A valine on one helix of the target, a helix-turn-helix domain-containing protein from Listeria, lay in the middle of the binding site. A threonine and a lysine sat one turn before it, and a loop carrying a glutamate followed. The binder was a nanobody of 123 residues.

Target sequence: MTKRKIDIKLNELLYKKNMSLTKLSVLTGIEIARLSELANNKKKSIYLEHICKIAEVLEIEDIQDFFQLERDEQLNYKEKKKQNYDDK

Starting nanobody sequence: QVQLVESGGGLVQAGGSLRLSCTASGRTFSRLQIAWFRQAPGKERDRVSAIDKDGEAIWYHDSVKGRFTISRDNAKNTVYLQMNSLKPEDTAVYYCAAWSDDDDYPYADDYYWGQGTQVTVSS

Predicted starting complex, target first:
Amino acid sequence: MTKRKIDIKLNELLYKKNMSLTKLSVLTGIEIARLSELANNKKKSIYLEHICKIAEVLEIEDIQDFFQLERDEQLNYKEKKKQNYDDK
Amino acid sequence: QVQLVESGGGLVQAGGSLRLSCTASGRTFSRLQIAWFRQAPGKERDRVSAIDKDGEAIWYHDSVKGRFTISRDNAKNTVYLQMNSLKPEDTAVYYCAAWSDDDDYPYADDYYWGQGTQVTVSS
């Protein structure tokens, strides 16, 4: 069974809307560190309220604009490269 | 680095007004976003308002929208919070906080914090 991951498309949305992470933090009221974690996929959990606030500011109607369900092949590759480096 | 000093707090009757000032020392003020936070006893610190470095993006918490106005004067390295129609529930220590586009925010809140100023609204 092929592993799946969710990729959060916040940086792509910011680019399309010509919006900085810093300005989004001001406009949504979400702390800059929390937005950075979200944009870089650092957490395995999210607050739904944060997604709503971002969608309001960016005028997004479709949940698919935030999330992409993908195969987790890149993570498996990174784990293998990290393991080989540590063995050296 | 950046030091922030708040002023303008005090005791005021409900319905009254106060203007808070946040003055930054340092040559980087024009690169700073500024937010006002408040913390009542026994409660978490909550963000009240924010303004970006250019003064183009402004945010207010719903509880203060229409009553508070944030502004900045980059020539004086100062951000203001005009607080009108004050209510007893606005009683708190008010803090200004600053951050810059140049900072790395992967895992922590990297604010520069002021020491706070007390606002007390009596009924």
């Amino acid at each position: 069974m092929t592993k799946r991951k969710i990729d959060i498309k916040l940086n792509e949305l910011l680019y399309k809307k010509n919006m900085s992470l810093t300005k989004l933090s001001v406009l949504t009221g979400i702390e800059i560190a929390r937005l950075s974690e979200l944009a870089n996929n650092k957490k395995k959990s999210i607050y739904l309220e944060h997604i709503c606030k971002i969608a309001e500011v960016l005028e997004i109607e479709d949940i698919q604009d935030f999330f992409q369900l993908e195969r987790d092949e890149q993570l498996n590759y990174k784990e293998k490269k990290k393991q080989n480096y540590d063995d050296k | 680095q950046v030091q922030l000093v708040e002023s303008g707090g005090g005791l005021v009757q409900a319905g009254g007004s106060l203007r808070l000032s946040c003055t930054a020392s340092g040559r980087t003020f024009s690169r700073l976003q500024i937010a006002w936070f408040r913390q009542a006893p026994g409660k978490e610190r909550d963000r009240v308002s924010a303004i970006d470095k250019d003064g183009e993006a402004i945010w207010y918490h719903d509880s203060v929208k229409g009553r508070f106005t944030i502004s900045r004067d980059n020539a004086k390295n100062t951000v203001y919070l005009q607080m009108n129609s004050l209510k007893p529930e606005d009683t708190a220590v008010y803090y200004c906080a600053a951050w810059s586009d140049d900072d790395d925010y992967p895992y922590a809140d990297d604010y520069y914090w002021g020491q706070g100023t007390q606002v007390t609204v009596s009924s």

Residues were numbered sequentially along each chain, not by an antibody scheme. All structures were predicted, and each effect came from comparing computed interfaces, not from measurement.

In the starting design, the binder's Ala57 and Trp59 in CDR2 and Trp99 in CDR3 surrounded that valine, target Val26. The binder's Asp52 and Glu56 formed salt bridges with target Lys23, while its Phe37 and Tyr111 rested against target Glu31. This design was the first reference, the best design so far, from which each variant was made and against which it was compared.

## Variant 1: position 51

With isoleucine 51 changed to lysine, the binder was predicted to bind less strongly. Ile51, in CDR2, had only grazed target Val26, and the variant could not be placed reliably on the target, so contacts did not explain the loss. The isoleucine may have supported the loop's own hydrophobic packing, a role poorly suited to a charged side chain. The reference was kept.

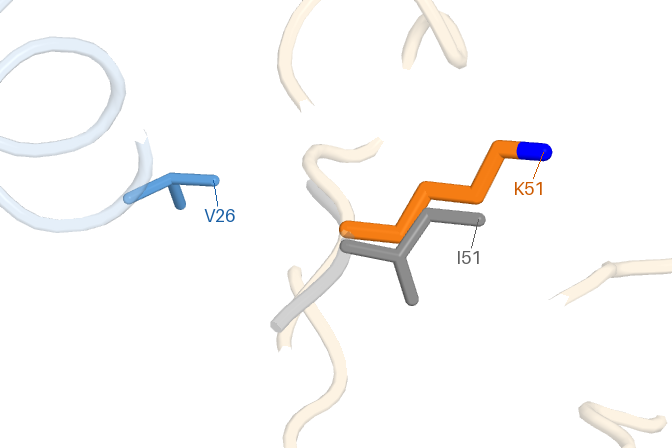
Isoleucine 51 to lysine beside target Val26, with the old side chain in gray, the new one in orange and the target in blue. The close-ups each come from a single predicted structure, whose polar contacts are dashed; a bond that most other predictions lack is treated as absent in the text.

## Variant 2: position 109

When aspartate 109 to glycine was introduced, predicted binding stayed about the same. Asp109, in CDR3, had held a negative charge close to that of target Glu31, whereas Gly109 merely brushed target Ala33. Removing the like charge brought no clear benefit, perhaps because water already screened the repulsion. The substitution was not carried forward.

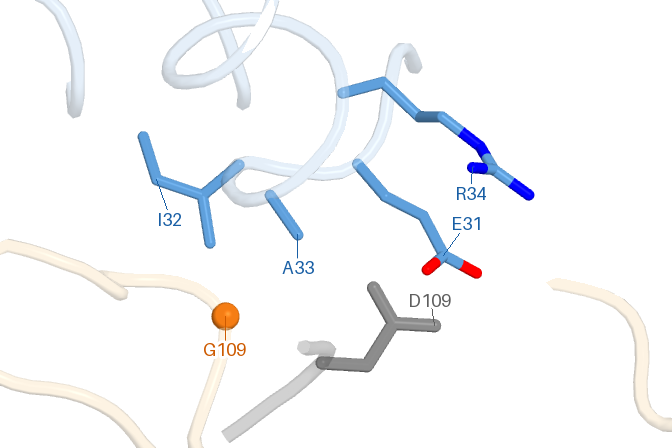
Aspartate 109 to glycine, with target Glu31, Ile32, Ala33 and Arg34.

## Variant 3: positions 33 and 99

Glutamine 33 to alanine and tryptophan 99 to phenylalanine together strongly favored predicted binding. In CDR1, Gln33 had leaned on target Thr22, and Ala33 made only faint contact with Thr22 and Val26. In CDR3, Phe99 kept the tryptophan's partners, target Thr22, Val26 and Ile32. The binder's Asp101 gained packing against target Leu21, a hydrogen bond to that residue's backbone and another from its own backbone to target Thr22. The salt bridge from binder Asp52 to target Lys23 was lost.

Two smaller side chains may have let CDR3 settle closer to the helix, although neither could be credited alone. This variant became the reference.

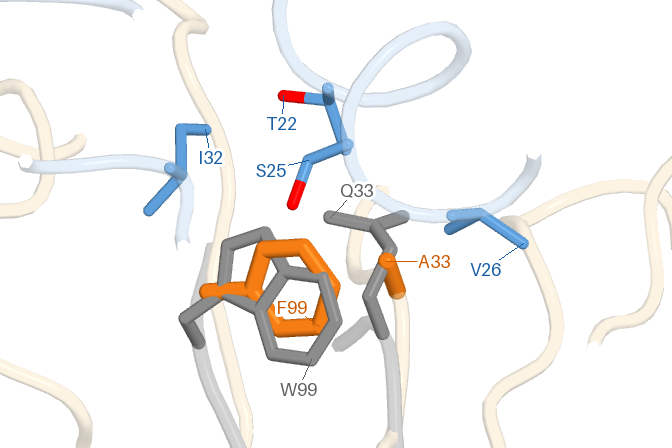
Tryptophan 99 to phenylalanine and glutamine 33 to alanine, with target Thr22, Ser25, Val26 and Ile32.

## Variant 4: position 51

In the modelled complex, the isoleucine 51 to tryptophan variant bound far less favorably than the reference and was dropped. The isoleucine's marginal contact with target Val26 gave way to an uncertain binding arrangement. Since both lysine and a large hydrophobic ring had fared worse here, the size and shape of isoleucine probably mattered within the nanobody itself.

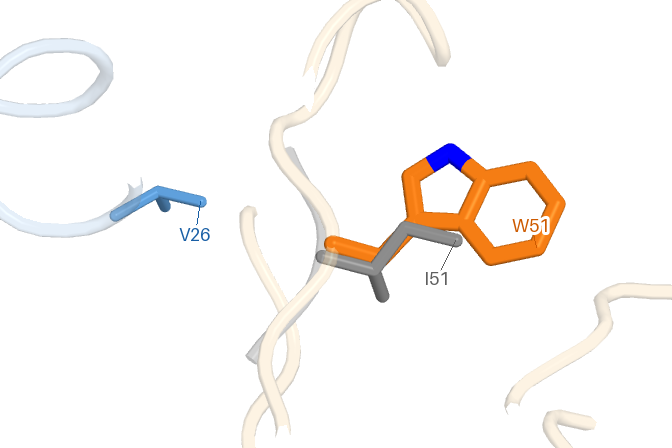
Isoleucine 51 to tryptophan, with target Val26.

## Variant 5: positions 52 and 57

The computed effect of aspartate 52 to asparagine with alanine 57 to glutamine was highly unfavorable. In the reference's CDR2, Asp52 had lightly touched target Lys23 and Val26, and Ala57 had fitted against target Lys23 and Leu27. No dependable complex emerged for the variant. Losing a negative charge near the lysine or crowding the helix with glutamine could each have contributed, and neither substitution was kept.

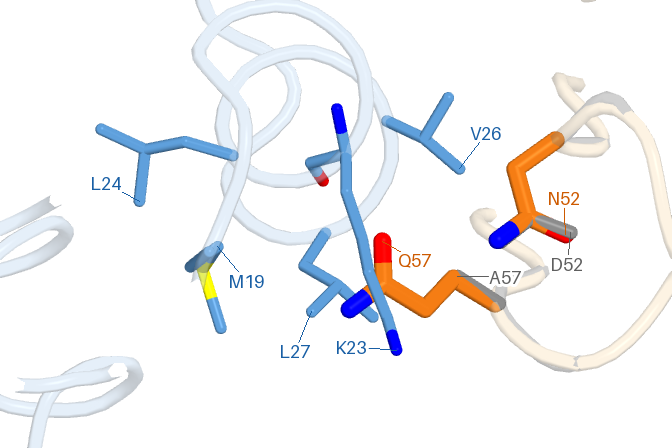
Alanine 57 to glutamine and aspartate 52 to asparagine, overlaid on the reference pose, with target Met19, Lys23, Leu24, Val26 and Leu27.

## Variant 6: position 50

With alanine 50 changed to valine, the binder was predicted to bind much less strongly. The methyl group of Ala50, in CDR2, had sat directly against target Val26, and the variant found no convincing orientation. Valine was also nonpolar, but there was apparently no room for its two extra methyl groups. Alanine stayed.

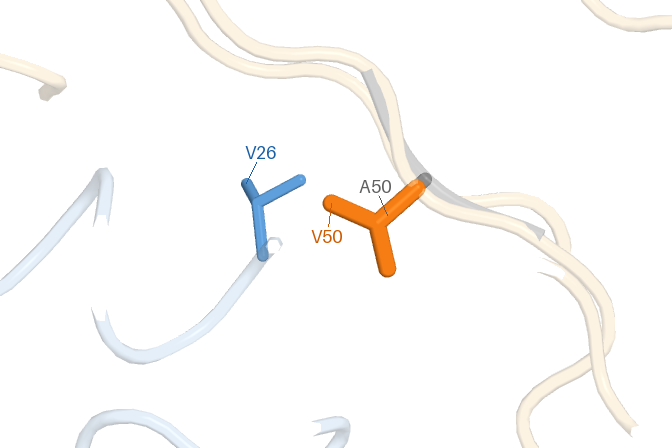
Alanine 50 to valine, overlaid on the reference pose, with target Val26.

## Variant 7: position 99

When phenylalanine 99 to lysine was introduced, predicted binding weakened sharply. The ring had covered target Thr22, Val26 and Ile32, whereas the lysine variant's placement was too uncertain to assign contacts. This largely nonpolar patch probably offered little to repay the cost of stripping water from a charged amine. Phe99 was retained.

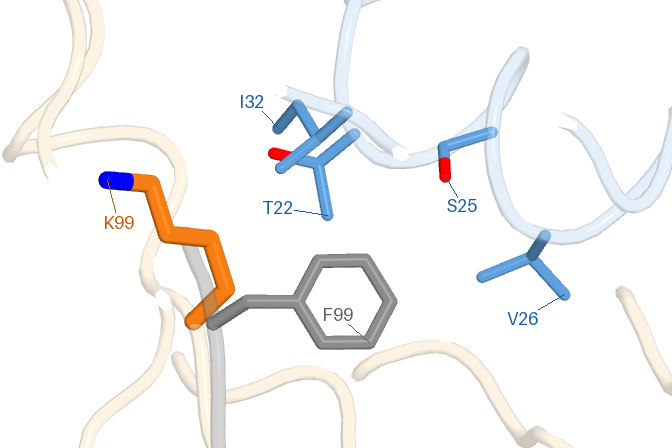
Phenylalanine 99 to lysine, with target Thr22, Ser25, Val26 and Ile32.

## Variant 8: positions 50 and 107

Alanine 50 to valine, combined with tyrosine 107 to leucine, strongly disfavored predicted binding. Ala50 had abutted target Val26, while Tyr107 in CDR3 had no consistent target partner. The variant gave no trustworthy complex and was set aside. Val50 alone had already caused a large loss, so Leu107 could only be said not to have rescued it.

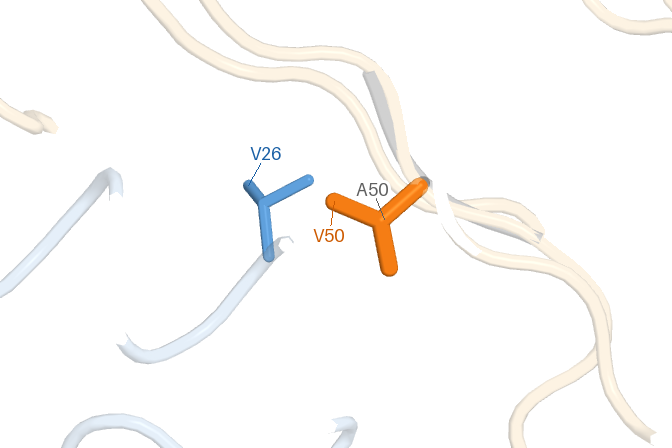
Alanine 50 to valine in this variant, overlaid on the reference pose, with target Val26.

## Variant 9: position 101

In the modelled complex, the aspartate 101 to tyrosine variant bound about as favorably as the reference. Tyr101, in CDR3, gave up the aspartate's side-chain hydrogen bonds to target Thr22 and the Leu21 backbone, but kept the backbone bond to Thr22 and the packing against Leu21. It also reached target Ile32 and Ser36 and hydrogen-bonded to target Asn40. The gains and losses seemed to cancel, and Asp101 remained.

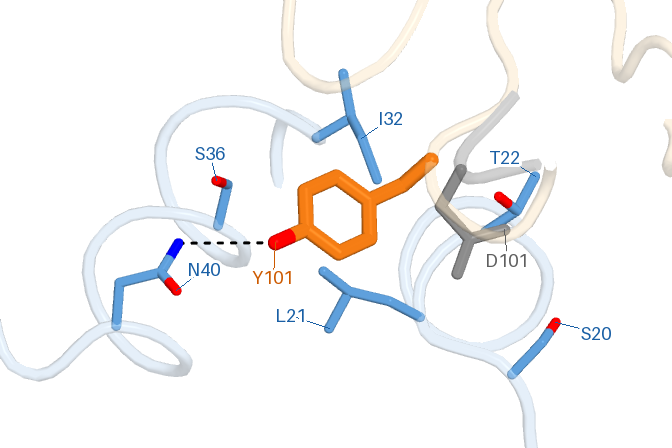
Aspartate 101 to tyrosine, with target Ser20, Leu21, Thr22, Ile32, Ser36 and Asn40.

## Variant 10: position 52

The computed effect of aspartate 52 to tyrosine was favorable. Where Asp52 had scarcely reached target Lys23 and Val26, Tyr52 lay across Thr22, Lys23 and Val26 and hydrogen-bonded to target Ser20. Binder Asp54 gained a salt bridge with target Lys23, and binder Asp101 gained a hydrogen bond to target Ser20 while losing its packing on Leu21.

Tyrosine plausibly suited this spot because its ring could cover methyl groups and the lysine's hydrocarbon stem while its hydroxyl met a polar partner. This variant became the reference.

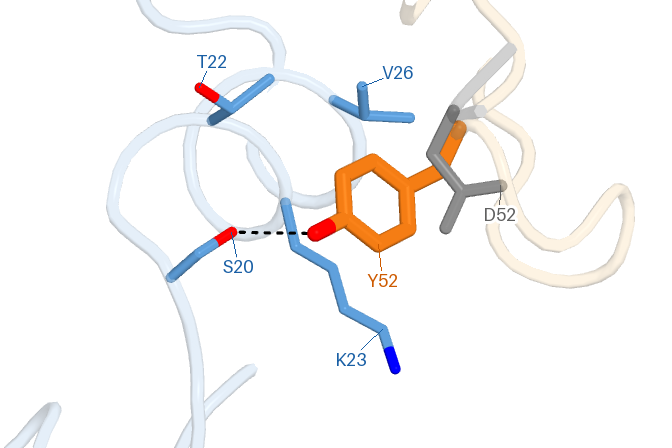
Aspartate 52 to tyrosine, with target Ser20, Thr22, Lys23 and Val26.

## Variant 11: position 110

With aspartate 110 changed to glycine, the binder was predicted to bind more strongly. Asp110, in CDR3, had made no lasting target contact, and Gly110 only skimmed target Ile32, so the contacts did not account for the gain. Glycine may have allowed a more comfortable loop conformation. The substitution was carried into the reference.

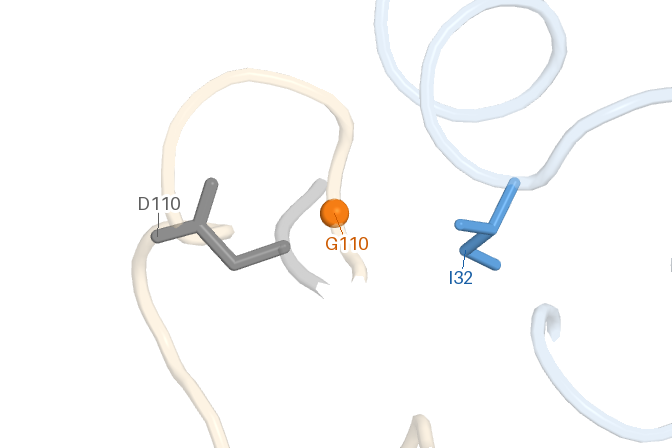
Aspartate 110 to glycine, with target Ile32.

## Variant 12: position 50

When alanine 50 to tryptophan was introduced, predicted binding fell steeply. Ala50 had still been tucked against target Val26, and with an indole there the complex was poorly defined. As with valine, the likeliest cause was too much bulk in a narrow space. The reference did not change.

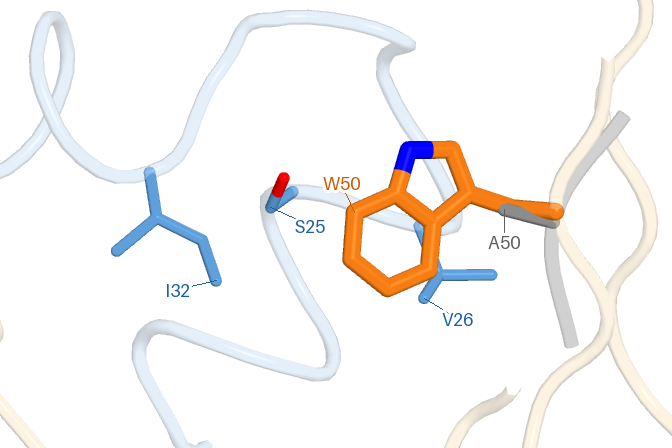
Alanine 50 to tryptophan, with target Ser25, Val26 and Ile32.

## Variant 13: position 52

In the modelled complex, the tyrosine 52 to aspartate variant bound less favorably than the reference. This reversal removed the hydrogen bond to target Ser20 and reduced the ring's broad packing to slight contact with target Lys23 and Val26. Binder Asp54 lost its salt bridge to Lys23, and binder Arg47 lost a hydrogen bond to target Ser25. New packing of binder Tyr105 on target Ser36 evidently did not compensate. Tyrosine's advantage thus held with Gly110 present, and it was kept.

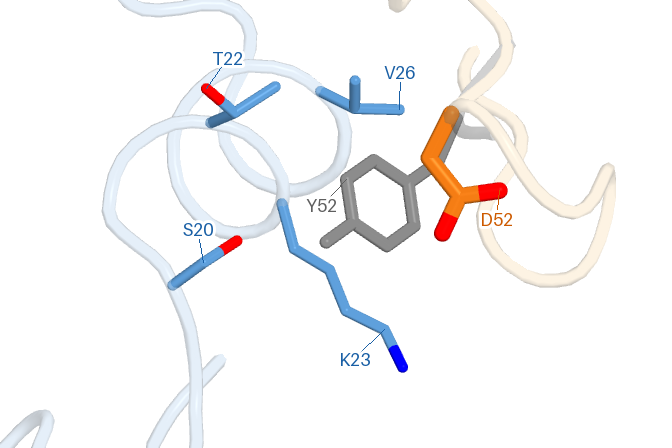
Tyrosine 52 to aspartate, with target Ser20, Thr22, Lys23 and Val26.

## Variant 14: position 99

Phenylalanine 99 to proline strongly disfavored predicted binding. Of the ring's partners, target Thr22, Val26 and Ile32, Pro99 retained only a glancing contact with Thr22. Binder Asp101 also lost hydrogen bonds to target Ser20 and Thr22. Proline was probably too short to cover the patch, and its constrained backbone may have shifted the neighboring part of CDR3. The variant was discarded.

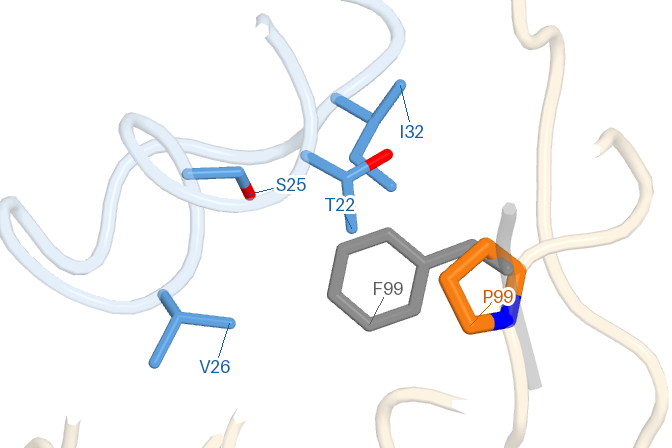
Phenylalanine 99 to proline, with target Thr22, Ser25, Val26 and Ile32.

## Variant 15: position 111

The computed effect of tyrosine 111 to lysine was unfavorable. Tyr111, in CDR3, had hydrogen-bonded to target Glu31 and rested on Glu31 and Ile32. Lys111 found no stable partner, despite carrying the opposite charge to the glutamate. In the binder's framework, Phe37 lost contact with target Glu31, and Arg47 exchanged hydrogen bonds to target Ser25 and the Val26 backbone for one to the Gly29 backbone. Binder Ser100 gained a backbone hydrogen bond to target Thr22. The tyrosine appeared to help seat this side of the interface, and it stayed.

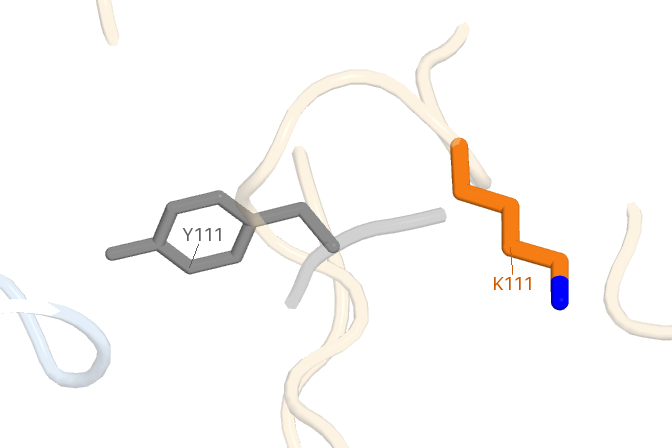
Tyrosine 111 to lysine, with the reference binder overlaid on the new pose and no target residue near enough to be drawn.

## Variant 16: positions 54 and 99

With aspartate 54 changed to serine and phenylalanine 99 to tyrosine, the binder was predicted to bind less strongly. Ser54, in CDR2, offered nothing in place of the salt bridge to target Lys23. Tyr99 still met target Thr22 and Ile32 but no longer Val26, and binder Arg47 made the same exchange of hydrogen bonds as in variant 15. The missing charge, the added hydroxyl beside a nonpolar patch, or both could have been responsible. Neither substitution was kept.

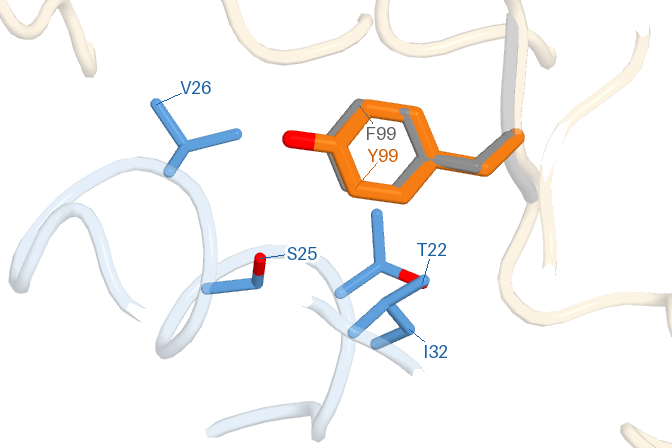
Phenylalanine 99 to tyrosine, with target Thr22, Ser25, Val26 and Ile32.

## The resulting design

The best design was variant 11, which combined glutamine 33 to alanine, aspartate 52 to tyrosine, tryptophan 99 to phenylalanine and aspartate 110 to glycine. It was predicted to bind far more favorably than the starting nanobody, and its interface was modelled with confidence.

Final sequence: QVQLVESGGGLVQAGGSLRLSCTASGRTFSRLAIAWFRQAPGKERDRVSAIYKDGEAIWYHDSVKGRFTISRDNAKNTVYLQMNSLKPEDTAVYYCAAFSDDDDYPYADGYYWGQGTQVTVSS

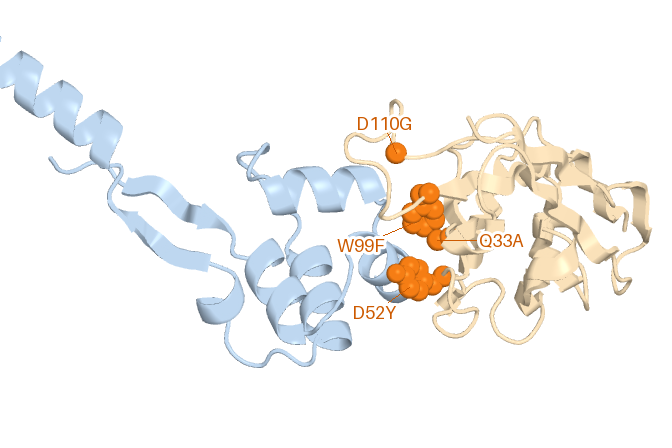
The whole final complex, with the target in pale blue, the binder in pale orange and the side chains that differ from the start as orange spheres.

The predictions favored a binder that enclosed target Val26 with aromatic rings and small side chains. The binder's Phe99, introduced together with Ala33, covered target Thr22, Val26 and Ile32. Its Tyr52 combined packing along the helix with a hydrogen bond to target Ser20, and its Ala50 fitted where larger residues apparently could not. Binder Ala57 and Trp59 completed this surface, though neither was varied alone.

Around that core, the favored design paired binder Asp54 with target Lys23, binder Tyr111 and Phe37 with target Glu31, and binder Arg47 with target Ser25 and the adjoining backbone. Binder position 101 accepted either aspartate or tyrosine, and glycine was preferred to aspartate at 110 but made no clear difference at 109. The predictions argued against enlarging the binder's Ala50, replacing its Ile51 with a charged or bulky residue, putting lysine or proline at 99, or trading the ring at 111 for lysine.